Designing a minibinder for Spongiibacter ADP-ribose pyrophosphatase

The target is ADP-ribose pyrophosphatase from Spongiibacter.

Target sequence: MKKREQHRVAVIIKHHNDYLVCQLPGKTSSSKWEFPGDHIRDGEALSDAARRIAEKKLGMSVSKVGDVVFAADEAFVPLKESFFEVDATGPVNAPAYTDSAWCSLDDLLKLDMWLLDKTVVDILRNGSH

Starting binder: MDDIELLKVVAEEMLKAMGVDPTSDDEKFQEQSKKKLELALKYLNKDGKKKFKELKEKYEKKKITKEELYKFLKENAPILYESVERYLR

This is the structural model for those sequences.
């Protein structure tokens, strides 16, 4: 049984005008696309989790961990999630995901993403003025 | 049983079926859950409201299956369904 309280970090990595999104594996999770993320570790600062996720889960080289773009505190399930901007380079090697893609903000609105992640896409679109 | 209580039961049964204990004494968590359920019920269309009434009648007669509960949630309260799915991924 999973622990009752969960806290996740997702990373927003931008190359030019494209953002990295990853597709969840298979049949139990609807194969949604998402900004890649993971649970924080016990006692881990959120920014340290953002760096670790980009480095370890995505295999990328991090030059900077930026600001939180959006944070959600889910009402019905005990889940918190923070979306961090991260400056990272190198090829993506993300074996925990079925696929990855670099997509413009307009393309992201057309992907089968979580409703939460589409809210983040809208925030990024408005912030690009 | 009112509509909000039934929707909460539906979501809790989904969590239980996936091996998660949904119980909570945390007052903030309970109040936030109630607000989400109220919004989900408020924005059901006419067809969704009809289906919810049918689901409620089946539940009260103890004739409903878990699959019917999950299908209803996925089709008519997708924000709640996705919250559960994201929690369990």
């Amino acid at each position: 049984m999973k622990k009752r309280e969960q806290h996740r970090v997702a990373v927003i990595i931008k190359h030019h005008n494209d953002y990295l999104v990853c597709q969840l594996p298979g049949k139990t999770s609807s194969s949604k696309w998402e900004f890649p993320g993971d649970h924080i570790r016990d006692g881990e600062a959120l920014s340290d989790a953002a760096r670790r996720i980009a480095e370890k889960k995505l295999g990328m080289s991090v030059s900077k961990v930026g600001d939180v773009v959006f944070a959600a505190d889910e009402a019905f399930v005990p889940l918190k999630e923070s979306f961090f901007e991260v400056d990272a380079t190198g090829p993506v090697n993300a074996p925990a995901y079925t696929d990855s893609a670099w997509c413009s903000l307009d393309d992201l609105l057309k992907l089968d993403m979580w409703l939460l992640d589409k809210t983040v896409v809208d925030i990024l679109r408005n912030g690009s003025h | 049983m009112d509509d909000i209580e039934l929707l909460k039961v539906v979501a809790e049964e989904m969590l239980k079926a996936m091996g998660v204990d949904p119980t909570s004494d945390d007052e903030k968590f309970q109040e936030q859950s109630k607000k989400k359920l109220e919004l989900a019920l408020k924005y059901l269309n006419k067809d969704g409201k009809k289906k919810f009434k049918e689901l409620k009648e089946k539940y009260e007669k103890k004739k409903i299956t878990k699959e019917e509960l999950y299908k209803f949630l996925k089709e008519n309260a997708p924000i709640l369904y996705e919250s559960v799915e994201r929690y369990l991924r």

All structures and binding changes here are a computer model's predictions, not measurements.

We begin with A11T+V84A. In the binder's first helix, A11 rests on target F76, while V84, in helix 5, grazes target V77. The predicted effect is strongly positive, and this becomes the best design so far. Both contacts persist, and binder L15 now reaches F76 too. The pair may seat that ring more snugly, though we cannot credit either substitution alone.

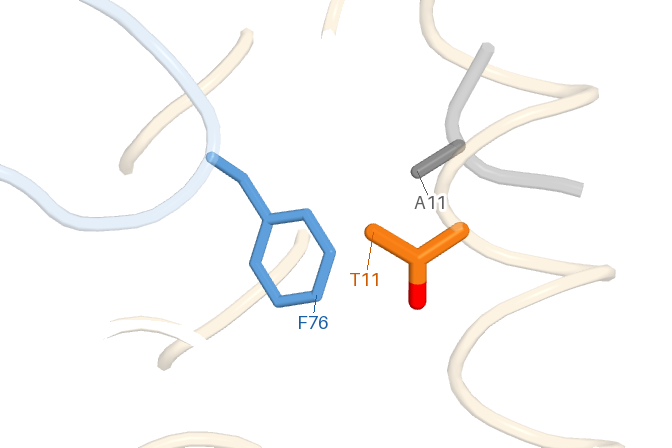
A11T beside target F76, with the old side chain gray, the new one orange and target residues blue. Throughout, dashed lines are the polar contacts of just the one model drawn; the text follows the consensus of the predictions, so the two can differ.

On that design we try Q32V+L80F. Q32, in helix 2, brushes target D73, E74 and A75, and L80, in helix 5, lies against target F76. The variant ranks far worse, with no reliable placement on the target. Valine gives up hydrogen bonding and phenylalanine may crowd F76, but these are guesses.

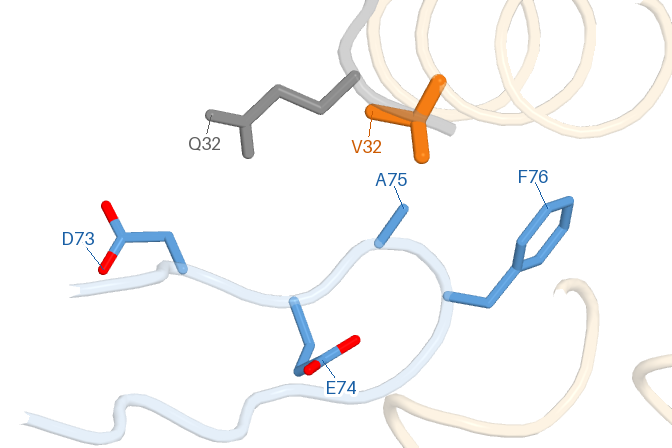
Q32V laid onto the earlier pose, with target D73, E74, A75 and F76.

Next comes Q32R+E82D. Q32 has only those light contacts, whereas E82, in helix 5, forms a salt bridge with target K32, touches target W114 and L115, and hydrogen-bonds to the L115 backbone. The result is a large predicted gain, so we carry both forward. D82 keeps only the L115 contacts. Binder R32, however, pairs with target D73 and hydrogen-bonds to the D73 and E74 backbones, while binder V20 and P22 close onto target V77 and F76. A long cation plausibly suits this acidic stretch, though its share is not isolated.

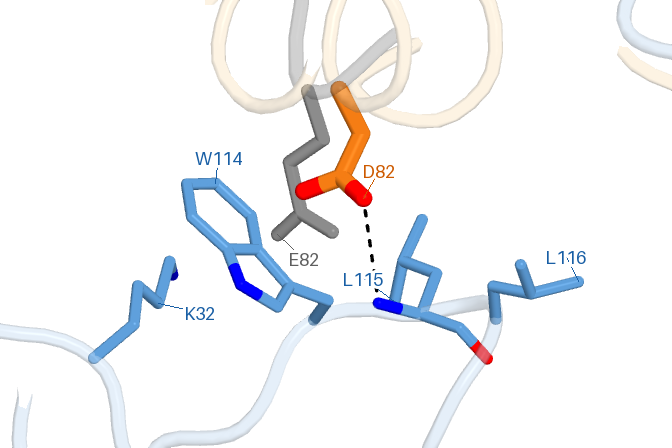
E82D with target K32, W114, L115 and L116.

Now take T11A+S24Y. T11 sits against target F76, and the loop residue S24 skims target K3. The calculation strongly disfavors the pair. Y24 hydrogen-bonds to target E5 and lies on target P78, but binder V20 and P22 lose their contacts. The tyrosine may gain its foothold at its own loop's expense.

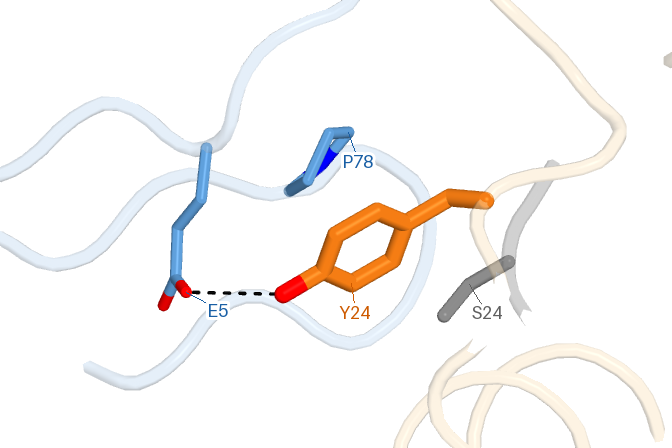
S24Y with target E5 and P78, the old binder laid onto the new pose.

S24Y+A84V combines that tyrosine with the original valine, replacing light touches on target K3 and V77. This is expected to reduce affinity greatly. Y24 meets target P78 and V84 presses on V77, yet binder V20 and P22 again let go. The new contacts apparently do not compensate.

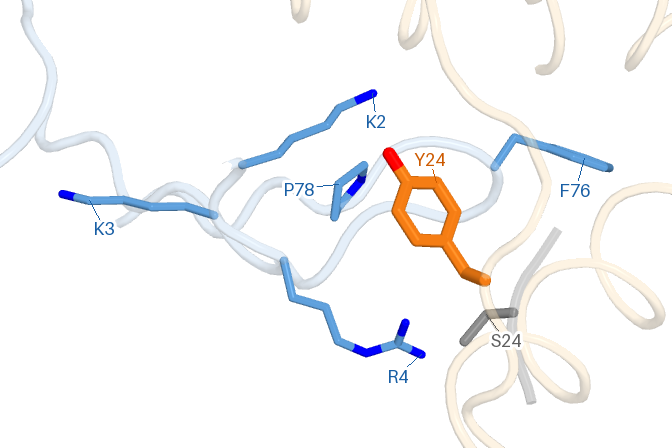
S24Y with target K2, K3, R4, F76 and P78.

In S24Y+K28E, the serine near target K3 changes along with a helix 2 lysine that has no lasting target contact. We see a large predicted loss. Y24 lies against target K3 and P78, E28 finds no steady partner, and the other contacts survive. The contacts do not explain this result, but the recurring tyrosine is a suspect.

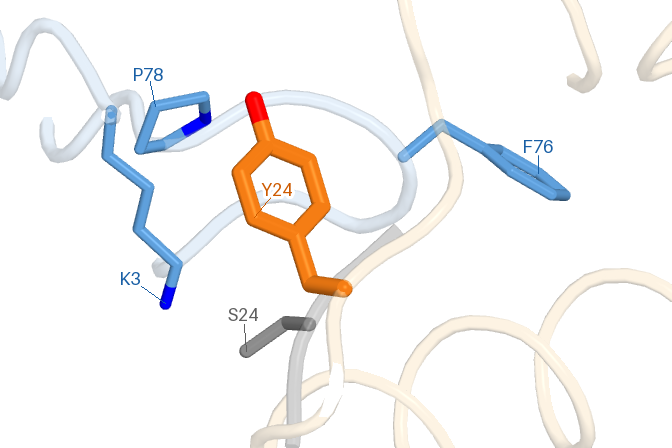
S24Y with target K3, F76 and P78.

The next step is T11A+K36R. T11 touches target F76, and K36, in helix 2, lies across target A75 and F76. This ranks much worse. Arginine preserves the lysine's contacts, but A11 loses hold of F76 and binder R32 slips off A75. Alanine may cover the ring less dependably than threonine.

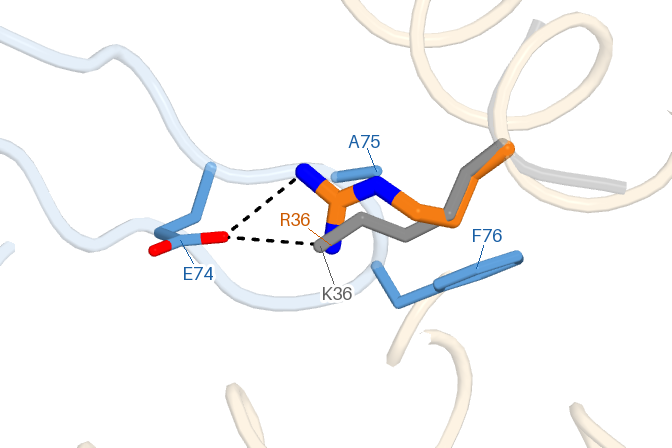
K36R with target E74, A75 and F76.

With K36R+A84V, we change the same lysine on target A75 and F76, plus the alanine that grazes target V77. The predicted effect is strongly negative. Both positions keep their contacts, but binder V20 and P22 disengage, and binder S33 loses its hydrogen bond to the F76 backbone. Extra bulk may disturb the fit nearby.

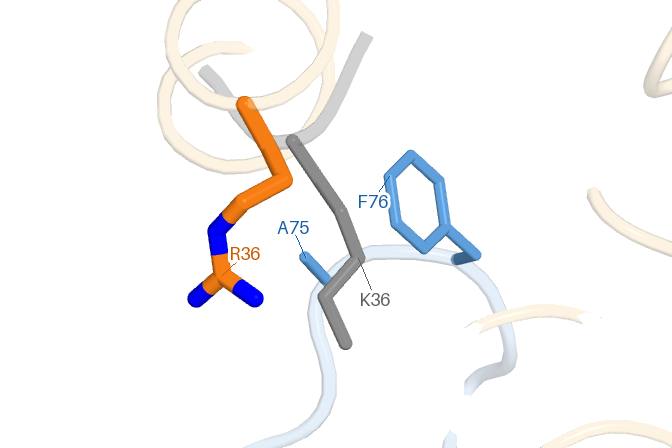
K36R with target A75 and F76, the old binder laid onto the new pose.

Consider P22F+Y87R. The loop proline touches target F76. Y87, in helix 5, hydrogen-bonds with target R4 and Q6 and lies against target Q6, V77, P78 and L79. The variant is heavily disfavored by the calculation, and its pose is uncertain. Arginine probably replaces the ring poorly on this largely nonpolar patch, and losing proline may loosen the loop.

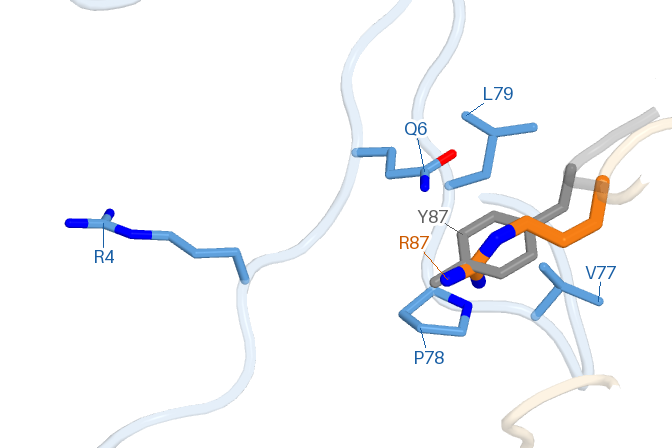
Y87R with target R4, Q6, V77, P78 and L79.

P78L+L80E alters helix 5, where binder P78 rests on target L115 and L80 just reaches target F76. A large predicted loss follows, and the model cannot place the binder with confidence. A charge beside that aromatic ring could be costly, as could replacing a rigid proline.

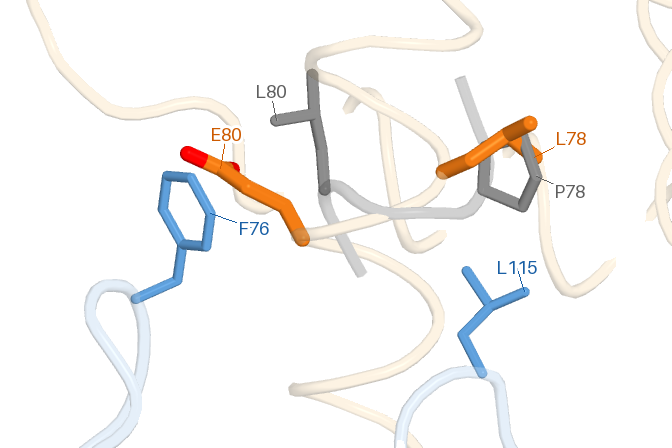
L80E and P78L with target F76 and L115.

We turn to T11F+R86M. T11 contacts target F76, while R86, in helix 5, forms salt bridges with target E74 and E81 and lies along target L79, W114 and L116. The pair is expected to reduce affinity sharply. F11 still meets F76 and methionine keeps the nonpolar contacts, but the salt bridges vanish, as does that between binder R32 and target D73. Lost charge pairing is a likely contributor.

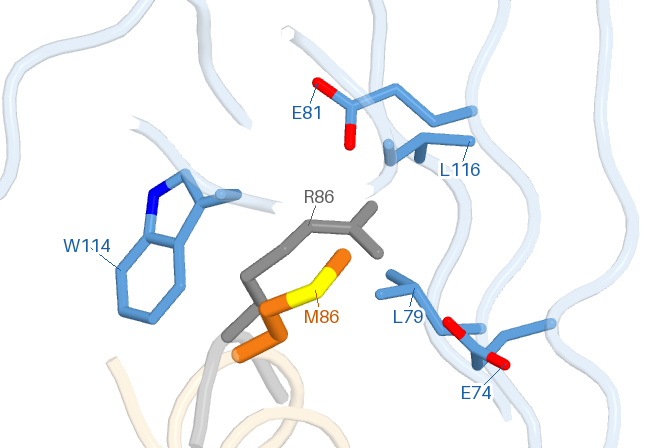
R86M with target E74, L79, E81, W114 and L116.

In L37G+E85W, the helix 2 leucine starts out against target F76, and the helix 5 glutamate against target W114. The design ranks far worse and has no dependable pose. Glycine removes a nonpolar side chain and may weaken the helix, while tryptophan may be too large here.

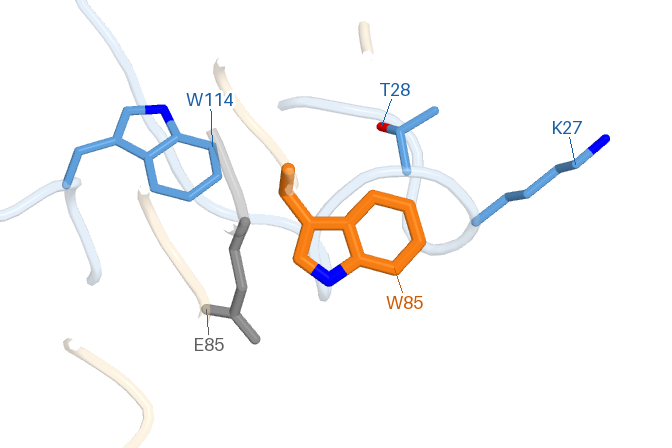
E85W with target K27, T28 and W114.

Then comes S33G+L88A. S33, in helix 2, touches target F76 and hydrogen-bonds to its backbone, whereas L88 has no persistent target contact. The predicted effect is again strongly negative. G33 only skims target A75 and F76, and binder R32 and S83 each lose a hydrogen bond to the target backbone. The serine may help align its neighbors, though L88 could matter within the binder.

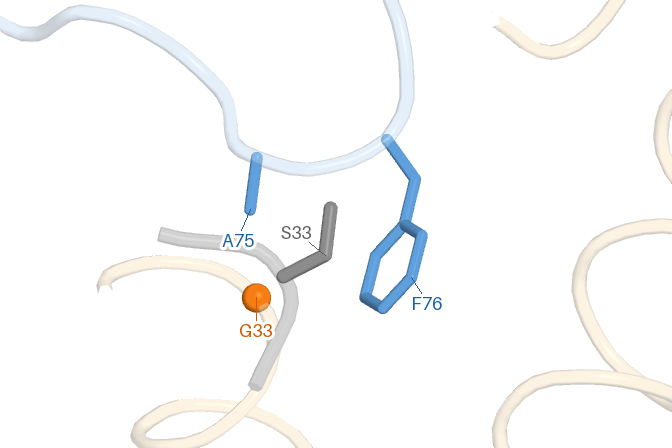
S33G with target A75 and F76.

L80A+R86I replaces the leucine grazing target F76 and the arginine paired with target E74 and E81. The calculation disfavors this by a wide margin. A80 still grazes F76, and I86 touches target L79 and W114 but loses L116 and the salt bridges. As with methionine, a nonpolar side chain seems to do only part of arginine's job.

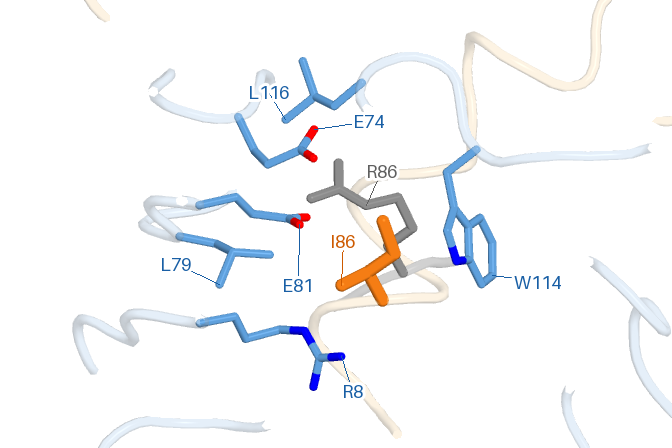
R86I with target R8, E74, L79, E81, W114 and L116.

Now we try D21N+F29M. The loop aspartate lightly touches target M1 and F76, and F29, in helix 2, covers target F76 and V77. Predicted affinity is essentially unchanged, and we keep the best design so far. N21 still brushes F76, while M29 retains the phenylalanine's contacts and adds target P78. A flexible nonpolar chain can apparently stand in for this ring.

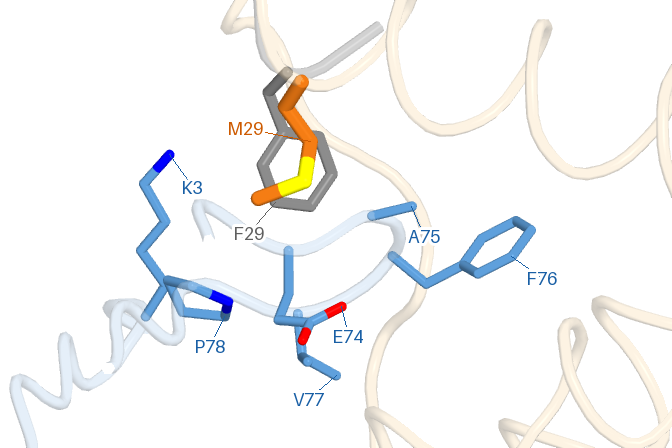
F29M with target K3, E74, A75, F76, V77 and P78.

L15Q+L80I changes two leucines at target F76, the first firmly against it and the second at its edge. The predicted loss is large, and no trustworthy pose emerges. Glutamine brings polarity to a greasy contact, and isoleucine's different branching may fit poorly.

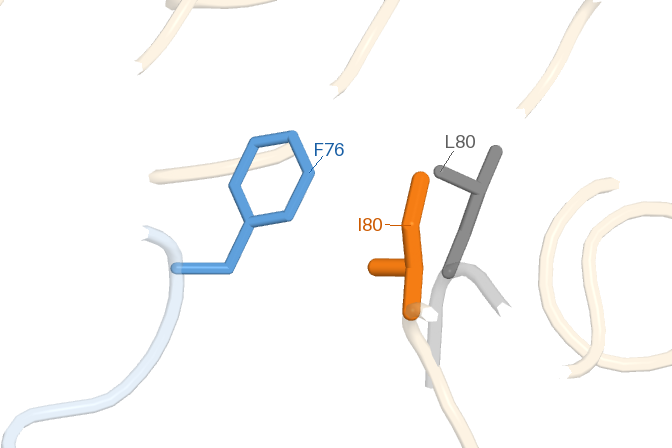
L80I with target F76.

For F29I+K36P, recall that F29 covers target F76 and V77, and K36 lies on target A75 and F76. This ranks much worse, again without a reliable placement. Proline probably disrupts helix 2, so we learn little about the isoleucine.

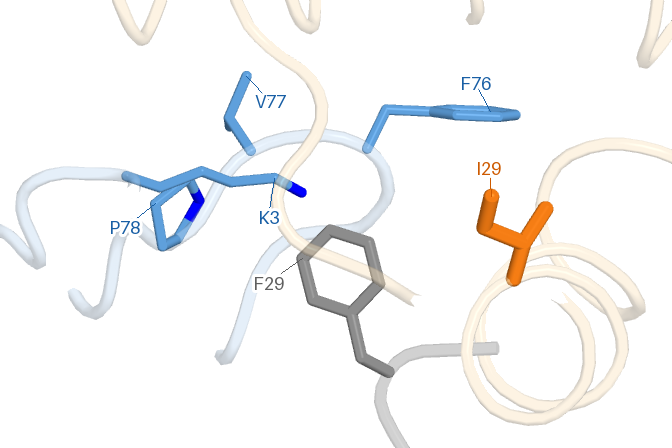
F29I laid onto the earlier pose, with target K3, F76, V77 and P78.

Next is L80A+S83A, both in helix 5. L80 grazes target F76, while S83 touches target E74 and hydrogen-bonds to the backbone of target A75. Affinity is expected to fall steeply. The alanines contact F76 and E74, but the hydrogen bond is gone, the binder shifts, and its L15, V20 and P22 lose contact. The original pair may help set the binder's position.

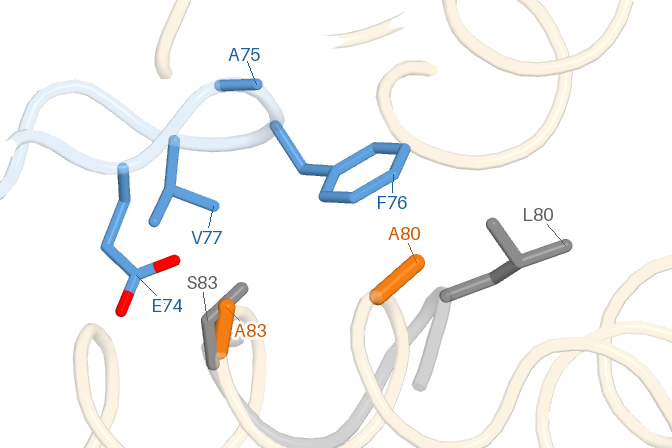
S83A and L80A with target E74, A75, F76 and V77.

L15F+A84I enlarges the leucine on target F76 and the alanine near target V77. The calculation strongly disfavors it. Both new residues keep those contacts, but the pose moves and binder T11, V20 and P22 come away. Crowding is a plausible cause.

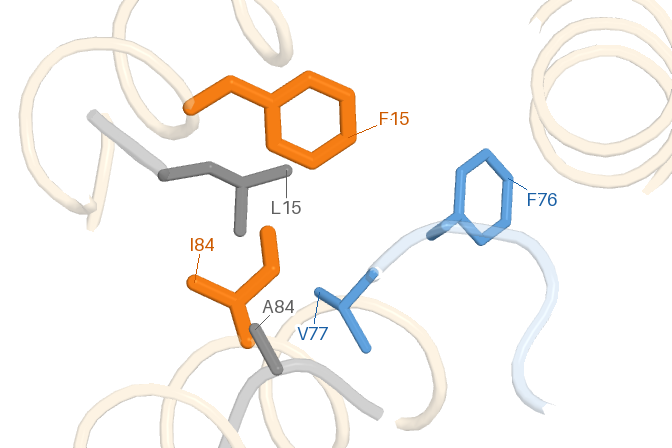
L15F and A84I with target F76 and V77, the old binder laid onto the new pose.

The best design overall comes from the third step and carries A11T+Q32R+E82D+V84A. It ranks far better than the start, and its interface is predicted with confidence.

Final binder: MDDIELLKVVTEEMLKAMGVDPTSDDEKFQERSKKKLELALKYLNKDGKKKFKELKEKYEKKKITKEELYKFLKENAPILYDSAERYLR

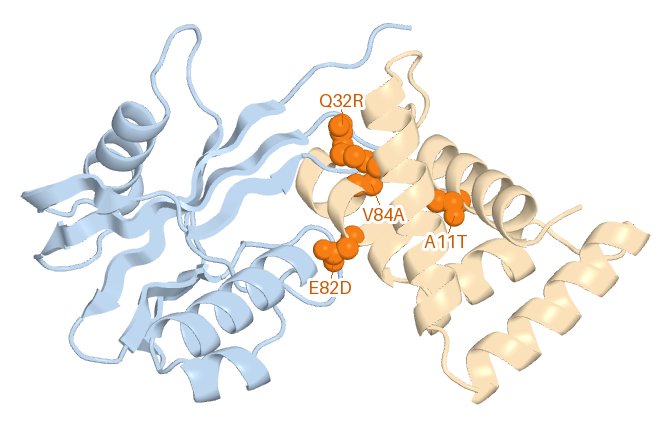
The final complex, with the target pale blue, the binder pale orange and side chains that differ from the start as orange spheres.

So what does this target want? Since substitutions came in pairs, individual preferences remain inferences. Above all, the predictions favor a close, mostly nonpolar enclosure of target F76 and V77, built from binder T11, L15, V20, P22, F29, K36 and L37, with methionine apparently tolerated at 29. They favor a small residue at binder position 84, leucine at 80, and serines at 33 and 83 to hydrogen-bond with the target backbone.

Around that center, they favor arginine at binder position 32 for target D73, arginine at 86 for target E74 and E81, and the ring of binder Y87 over target V77, P78 and L79. Binder P78, D82 and E85 complete the contact with target L115 and W114. The designs that rank worse suggest avoiding tyrosine at binder position 24, extra bulk or buried polarity around target F76, glycine or proline within helix 2, and the loss of the charge at binder position 86.